Mutations in a minibinder against a phage DUF2591 protein

The starting design was a 63-residue minibinder modelled against a DUF2591 domain-containing protein from an unclassified Caudoviricetes phage. Structures and outcomes alike came from computational prediction, and nothing was measured in the laboratory.

Target sequence: MSEMVEAPVSELEGPALDWAVANVELITVGIAEPQYENGYRVYQTFCRVDYKYSPSTDWSLCGPLIEKHIDGFGSLAGRTEWEAYCWGSEVTRATLYFEQGPNPLIAACRAIVAAKLGDTVMVPKELC

Starting binder: NYSREERIRMEAIKAEIRELQRQMGPYNPFANIDPEKLSEEQLKSLLIPVRGRYERVMEALNQ

This is the structural model for those sequences.
């Protein structure tokens, strides 16, 4: 049983961000207990097998999301921050949402979540 | 009238967006956004993120 907390999308990272992306994609995910060696927190189940769901750290998961959702993407010369842009949906504002991150995956995931769910989201406290 | 005045205003917005994109050159992250395909609402809202990116690009280049 998960207690939910409201979090600013611009501050999401790790499993909390991965969980929020799953909600955008309407993917049913579970939350795993921490493990010493192969710990993952957010997972999908296919044919009774659990697979890590980590678009914020896994290019094979994030690449299709970028292709599907991202409307603008880039970094700045002499800086390490990445910027990502995504058009809002019917349930958010009709504007181009902007997010930053320390790498392309985090920036993209934040922009997608903000554009589709808004500037704040409810996430399980145990993932923060 | 309304229609003509709106078209003039929308063309001015498109012209500004295109010029800012041109000035940003390789730092323009909006390559997939065609202003000619956007609704009036999208065009008006696009100015804020485009101007913001432009300012950050110019600031970075002046370092």
């Amino acid at each position: 049983m998960s207690e939910m907390v409201e979090a600013p999308v611009s501050e999401l990272e790790g499993p909390a961000l991965d969980w929020a992306v799953a909600n955008v994609e309407l993917i049913t995910v579970g939350i795993a207990e921490p493990q010493y060696e192969n710990g993952y927190r957010v997972y999908q189940t296919f044919c009774r097998v659990d697979y890590k769901y980590s678009p914020s750290t896994d290019w094979s998961l994030c690449g299709p999301l970028i292709e599907k959702h991202i409307d603008g993407f880039g970094s700045l010369a002499g800086r390490t921050e990445w910027e990502a842009y995504c058009w809002g949906s019917e349930v958010t504002r009709a504007t181009l949402y902007f997010e930053q991150g320390p790498n392309p995956l985090i920036a993209a995931c934040r922009a997608i979540v903000a554009a589709k769910l808004g500037d704040t989201v409810m996430v399980p406290k145990e993932l923060c | 009238n309304y229609s003509r005045e709106e078209r003039i205003r929308m063309e001015a917005i498109k012209a500004e967006i295109r010029e800012l994109q041109r000035q940003m050159g390789p730092y323009n992250p909006f390559a997939n956004i065609d202003p000619e395909k956007l609704s009036e609402e999208q065009l008006k809202s696009l100015l804020i993120p485009v101007r913001g990116r432009y300012e950050r690009v110019m600031e970075a280049l002046n370092q």

The binder lay across the target's strands and neighbouring loops, using a long loop and its second helix. From the binder's loop, Pro29, Phe30, Ile33 and Leu38 covered a largely hydrophobic target surface including Phe73, Tyr85, Trp87 and Leu96. Its helix ran from the target's Ala94 towards Leu76, with Arg53 and Arg56 forming salt bridges to the target's Glu83.

1. Carrying glutamine in place of Pro29 and arginine in place of Ile33, the binder was predicted to bind far more weakly than the starting design, the running best. Pro29 had rested on the target's Gly72, Phe73 and Tyr85, and Ile33 on Leu96. The mutant could not be placed reliably. Long polar side chains may have suited this surface poorly, but neither mutation was isolated.

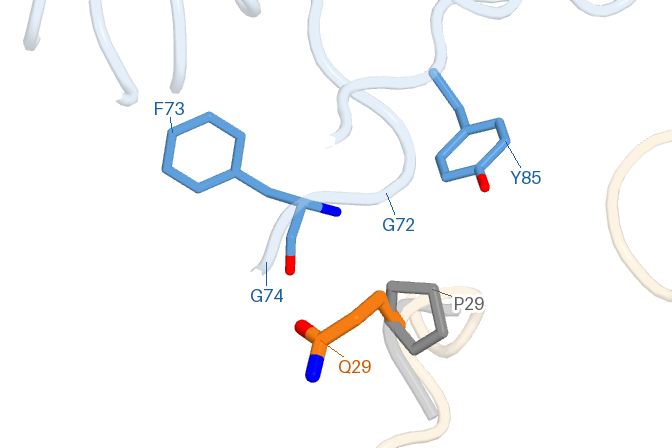
Glutamine in place of Pro29 beside the target's Gly72, Phe73 and Tyr85, with the old side chain gray, the new one orange and target residues blue. Only one of the repeated predictions is pictured each time, with dashes for its possible hydrogen bonds; the discussion ignores those that don't recur across predictions.

2. With asparagine in place of Arg53, much of the predicted affinity was lost. The arginine had paired with the target's Glu83, hydrogen-bonded to the Ser75 backbone and touched Leu76. No dependable complex emerged, plausibly because asparagine lacked both the charge and the reach.

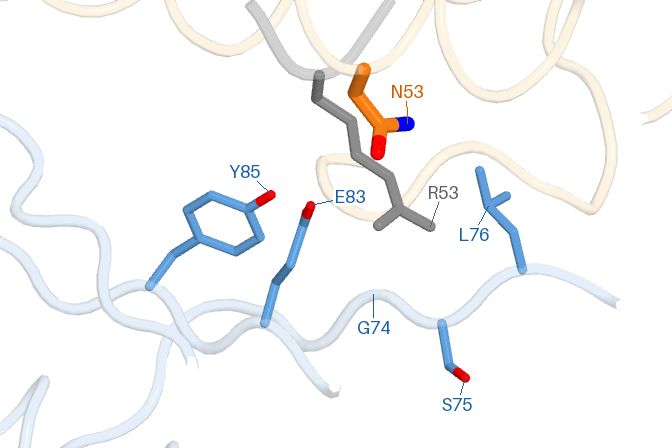
Asparagine in place of Arg53, with the target's Ser75, Leu76 and Glu83.

3. The modelling suggested that aspartate in place of Glu41, together with glutamate in place of Gln42, loosened binding. The original residues had lain against the target's Ala94 and Trp87, respectively. The mutant's position was uncertain, so the shortening at 41 and the added charge at 42 both remained possible causes.

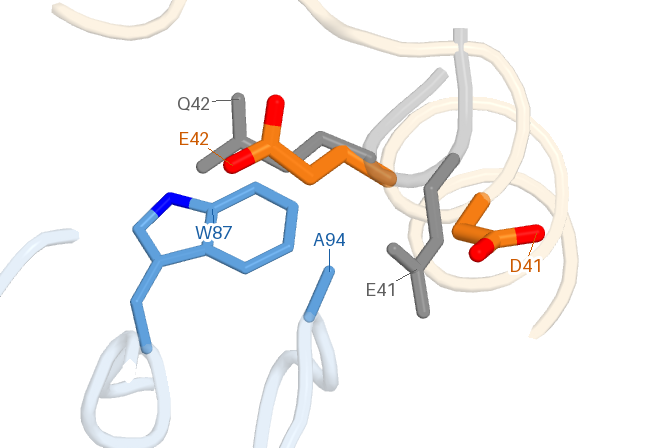
Aspartate in place of Glu41 and glutamate in place of Gln42, near the target's Trp87 and Ala94.

4. Alanine in place of Gln21 and glycine in place of Asn32 were predicted to stabilize the complex, and this mutant became the running best. Neither position touched the target consistently, before or after. Elsewhere, the binder's Ser45 gained a hydrogen bond to the target's Leu96 backbone and Arg56 reached Leu76, while packing by Ile33, Glu41 and Ser45 diminished. Glycine may have let the loop settle differently, but the contacts singled out neither mutation.

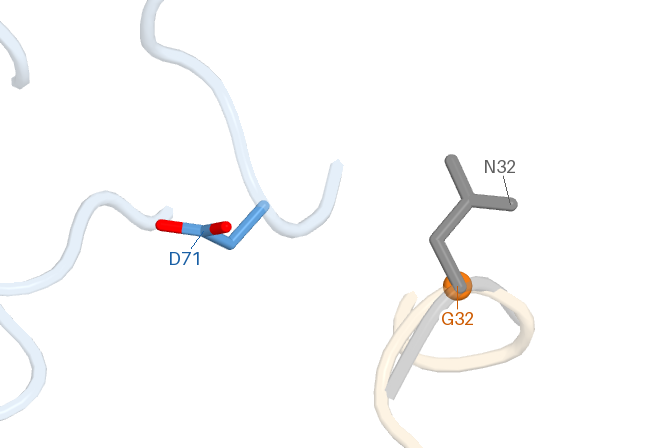
Glycine in place of Asn32, with the target's Asp71.

5. For tyrosine in place of Arg56, computed affinity declined steeply from the running best. Besides its salt bridge to the target's Glu83, the arginine had hydrogen-bonded to Tyr85 and leaned on Leu76 and Phe98. The mutant found no convincing position, suggesting that a neutral ring could not replace this combination of charge and packing.

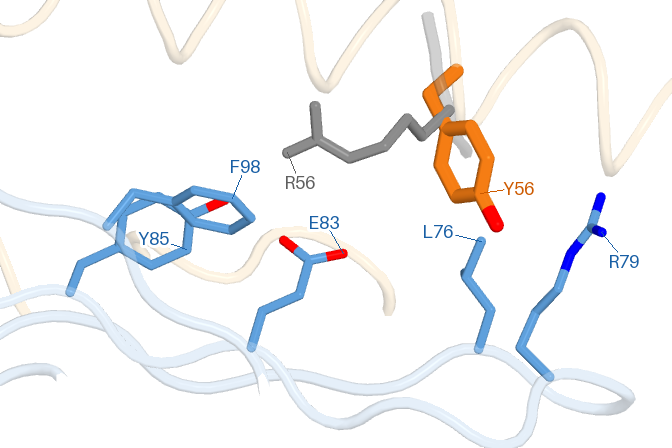
Tyrosine in place of Arg56, among the target's Leu76, Glu83, Tyr85 and Phe98.

6. The mutant with alanine in place of Pro29 performed far better in the prediction and became the running best. Alanine kept proline's contacts with the target's Phe73 and Tyr85 and added a backbone-to-backbone hydrogen bond with Phe73. Proline has no amide hydrogen to donate, so its replacement probably allowed the loop to pair with the target strand. The binder's Ile33 also regained the target's Leu96, although Phe30 and Pro49 left it and Arg53 left Leu76.

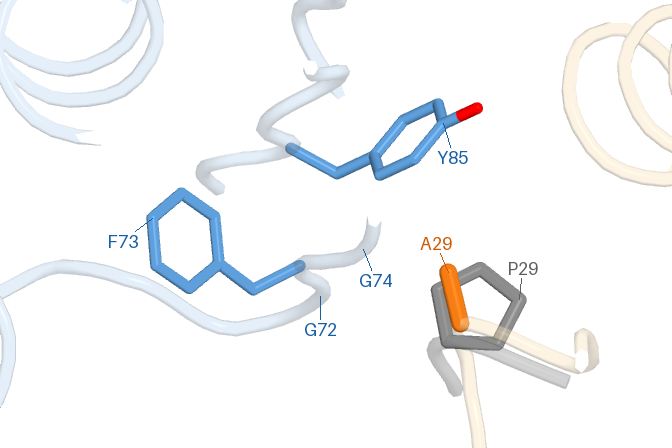
Alanine in place of Pro29, beside the target's Phe73 and Tyr85.

7. Carrying tyrosine in place of Ile33, the binder was probably much weaker than the running best. Isoleucine had fitted against the target's Asp71 and Leu96, whereas the mutant had no reliable placement. The space seemed to suit a compact aliphatic side chain better than a large ring.

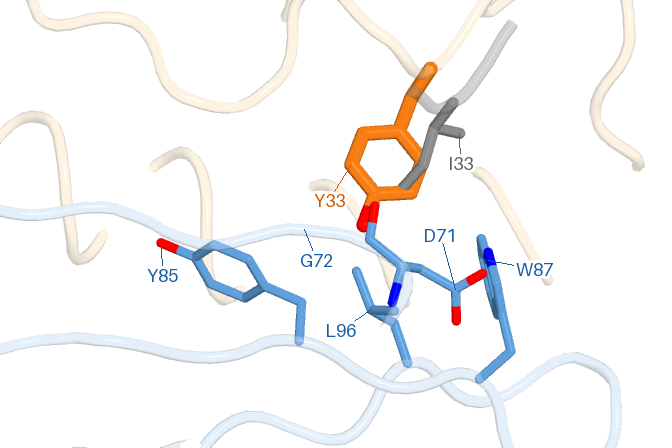
Tyrosine in place of Ile33, near the target's Asp71, Trp87 and Leu96.

8. As a result of tyrosine in place of Gly32, predicted affinity fell sharply. Glycine had only grazed the target's Asp71, and the mutant's binding mode was unresolved, so lost contacts explained little. Since asparagine had also been accommodated here, the ring's bulk may have crowded the target or disturbed the loop.

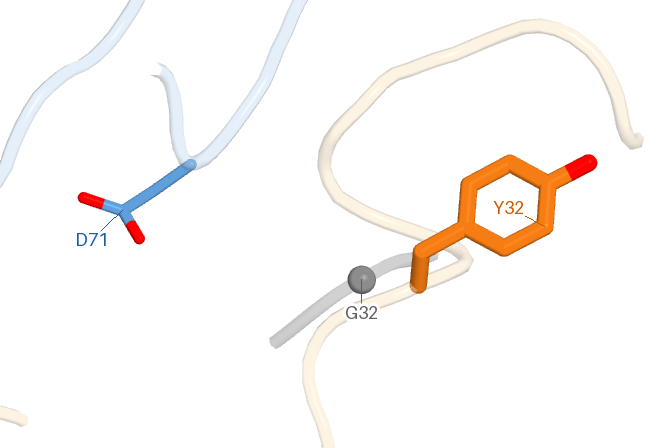
Tyrosine in place of Gly32, overlaid on the earlier design's pose, near the target's Asp71.

9. The modelling indicated that glutamine in place of Arg53 greatly loosened binding. The arginine had lain along the target's Gly74 and Tyr85 while bonding to Glu83 and the Ser75 backbone. Glutamine, though longer than asparagine, likewise gave no trustworthy complex, pointing to a need for arginine's charge, its full length, or both.

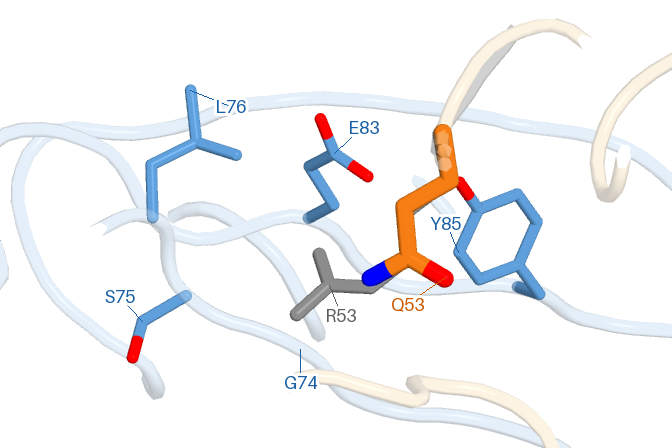
Glutamine in place of Arg53, with the target's Gly74, Ser75, Glu83 and Tyr85.

10. Glutamate in place of Arg56 strongly destabilized the computed complex. It still touched the target's Leu76, but lost the Tyr85 hydrogen bond and the Phe98 contact, and set a negative charge close to Glu83. Repulsion where there had been a salt bridge probably accounted for much of the decline.

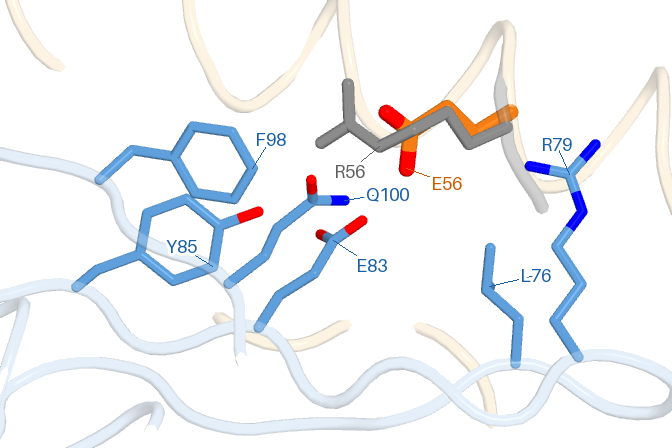
Glutamate in place of Arg56, with the target's Leu76, Glu83, Tyr85 and Phe98.

11. With tryptophan in place of Gln42, expected affinity dropped well below that of the running best. Glutamine had nestled against the target's Trp87 and Ala94. The mutant could not be positioned with confidence, perhaps because the rigid indole was too large for that space.

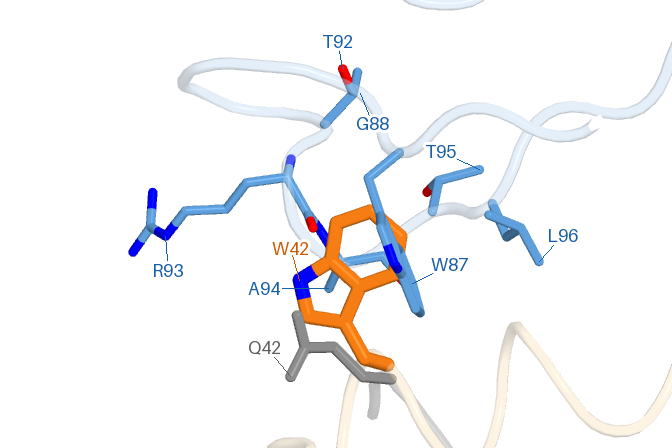
Tryptophan in place of Gln42, superposed on the earlier design's pose, near the target's Trp87, Arg93 and Ala94.

12. The mutant with lysine in place of Arg56 was predicted to perform worse than the running best. Lysine preserved the salt bridge to the target's Glu83 and the contact with Leu76, but engaged neither Tyr85 nor Phe98. The binder's Ser45 also lost its hydrogen bond to the Ala94 backbone, while Pro49 reached Phe98. The loss was milder than with tyrosine or glutamate, suggesting that positive charge did part of the work and arginine's flat guanidinium group added more.

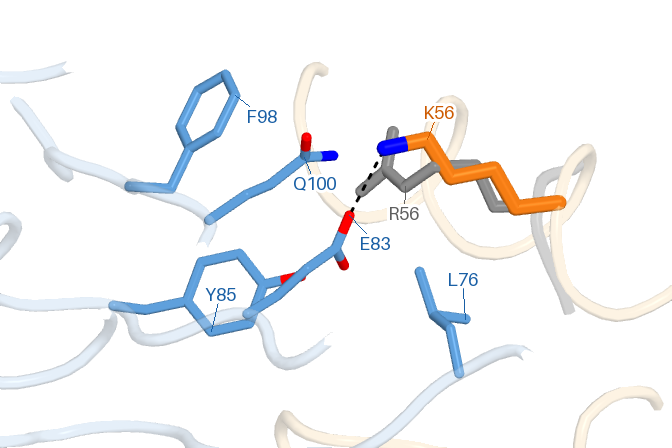
Lysine in place of Arg56, with the target's Leu76, Glu83, Tyr85 and Phe98.

13. Carrying histidine in place of Arg56 and valine in place of Ala60, the binder was expected to be far weaker. Ala60 had touched the target's Ala77, and no credible complex was obtained for the mutant. Histidine, short and mostly uncharged, was unlikely to reproduce arginine's pairing with Glu83, though valine's share remained unknown.

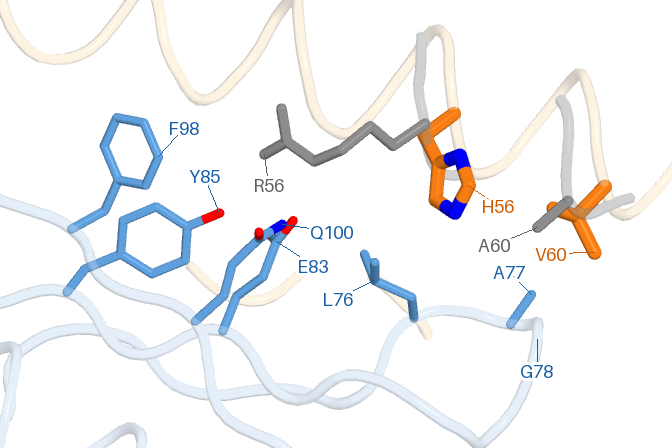
Histidine in place of Arg56 and valine in place of Ala60, near the target's Leu76, Ala77 and Glu83.

14. With methionine in place of Gln42, predicted affinity was neither gained nor lost, and the running best was retained. Methionine kept the contact with the target's Trp87 but not Ala94. The binder's Phe30 and Pro49 returned to Leu96, and Ser45 traded its hydrogen bond to the Leu96 backbone for contact with Thr95. A slender, neutral side chain apparently sufficed at 42, polar or not.

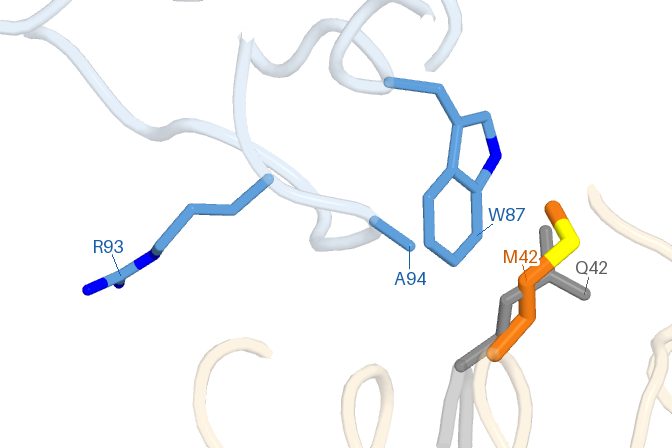
Methionine in place of Gln42, with the target's Trp87 and Ala94.

15. The model suggested that phenylalanine in place of Gln42, combined with asparagine in place of Arg56, loosened binding considerably. The mutant's placement was unreliable. It put a ring beside the target's Trp87 and removed the charge facing Glu83; each change resembled an earlier unfavourable one, and their effects could not be separated.

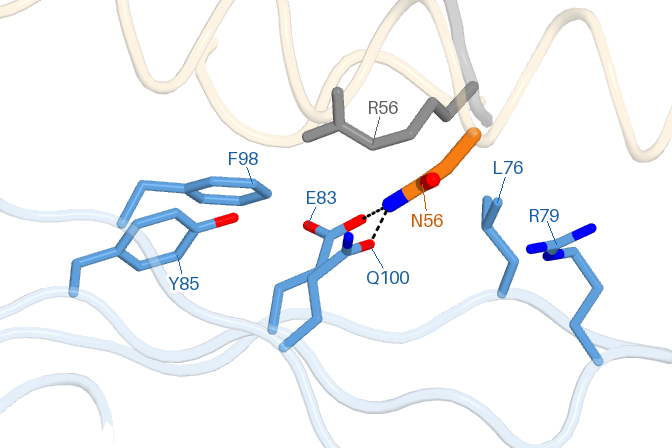
Asparagine in place of Arg56, with the target's Glu83, Tyr85 and Phe98.

16. Glutamine in place of Pro49 was computed to stabilize the complex, and the mutant became the running best. Proline had touched only the target's Tyr85. Glutamine kept that contact, extended to Leu96 and Phe98, and hydrogen-bonded to the Leu96 backbone, although the binder's Ser45 lost its bond to Ala94. The longer side chain probably filled the interface better, and removing a proline may also have eased strain in the helix.

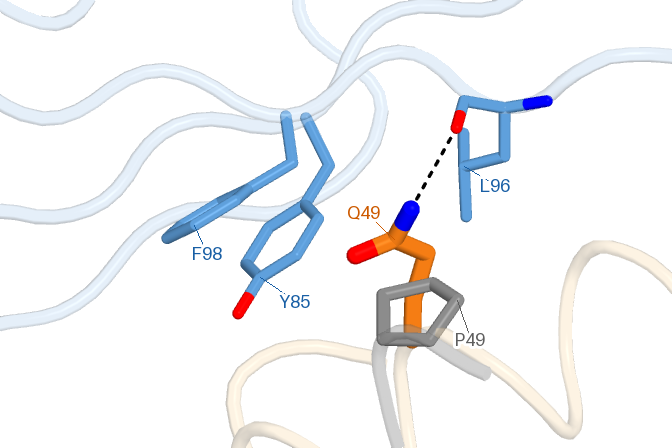
Glutamine in place of Pro49, against the target's Tyr85, Leu96 and Phe98.

The best design overall carried alanine in place of Gln21 and Pro29, glycine in place of Asn32 and glutamine in place of Pro49. Its interface was modelled with confidence, and it was predicted to bind far better than the starting design.

Final binder: NYSREERIRMEAIKAEIRELARQMGPYNAFAGIDPEKLSEEQLKSLLIQVRGRYERVMEALNQ

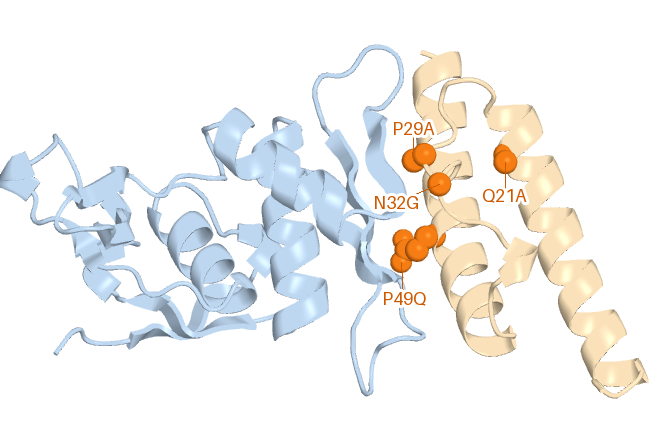
The whole final complex, with the target pale blue, the binder pale orange and the side chains that differ from the start as orange spheres.

Taken together, the predictions favoured a binder that covered the target's hydrophobic strand surface while hydrogen-bonding to its exposed backbone. In the binder's loop, this meant alanine at 29, with its backbone free to pair with the target's Phe73, and a compact hydrophobic residue such as isoleucine at 33. Along the helix, they favoured glutamine or methionine at 42 against the target's Trp87, and glutamine at 49, which joined Ser45 in bonding to the Leu96 backbone. Arginine at both 53 and 56, facing the target's Glu83, was preferred to every replacement tried, including lysine at 56. The predictions argued against proline at 29 or 49, large aromatic side chains at 32, 33 or 42, neutral replacements for either arginine, and negative charge at 56.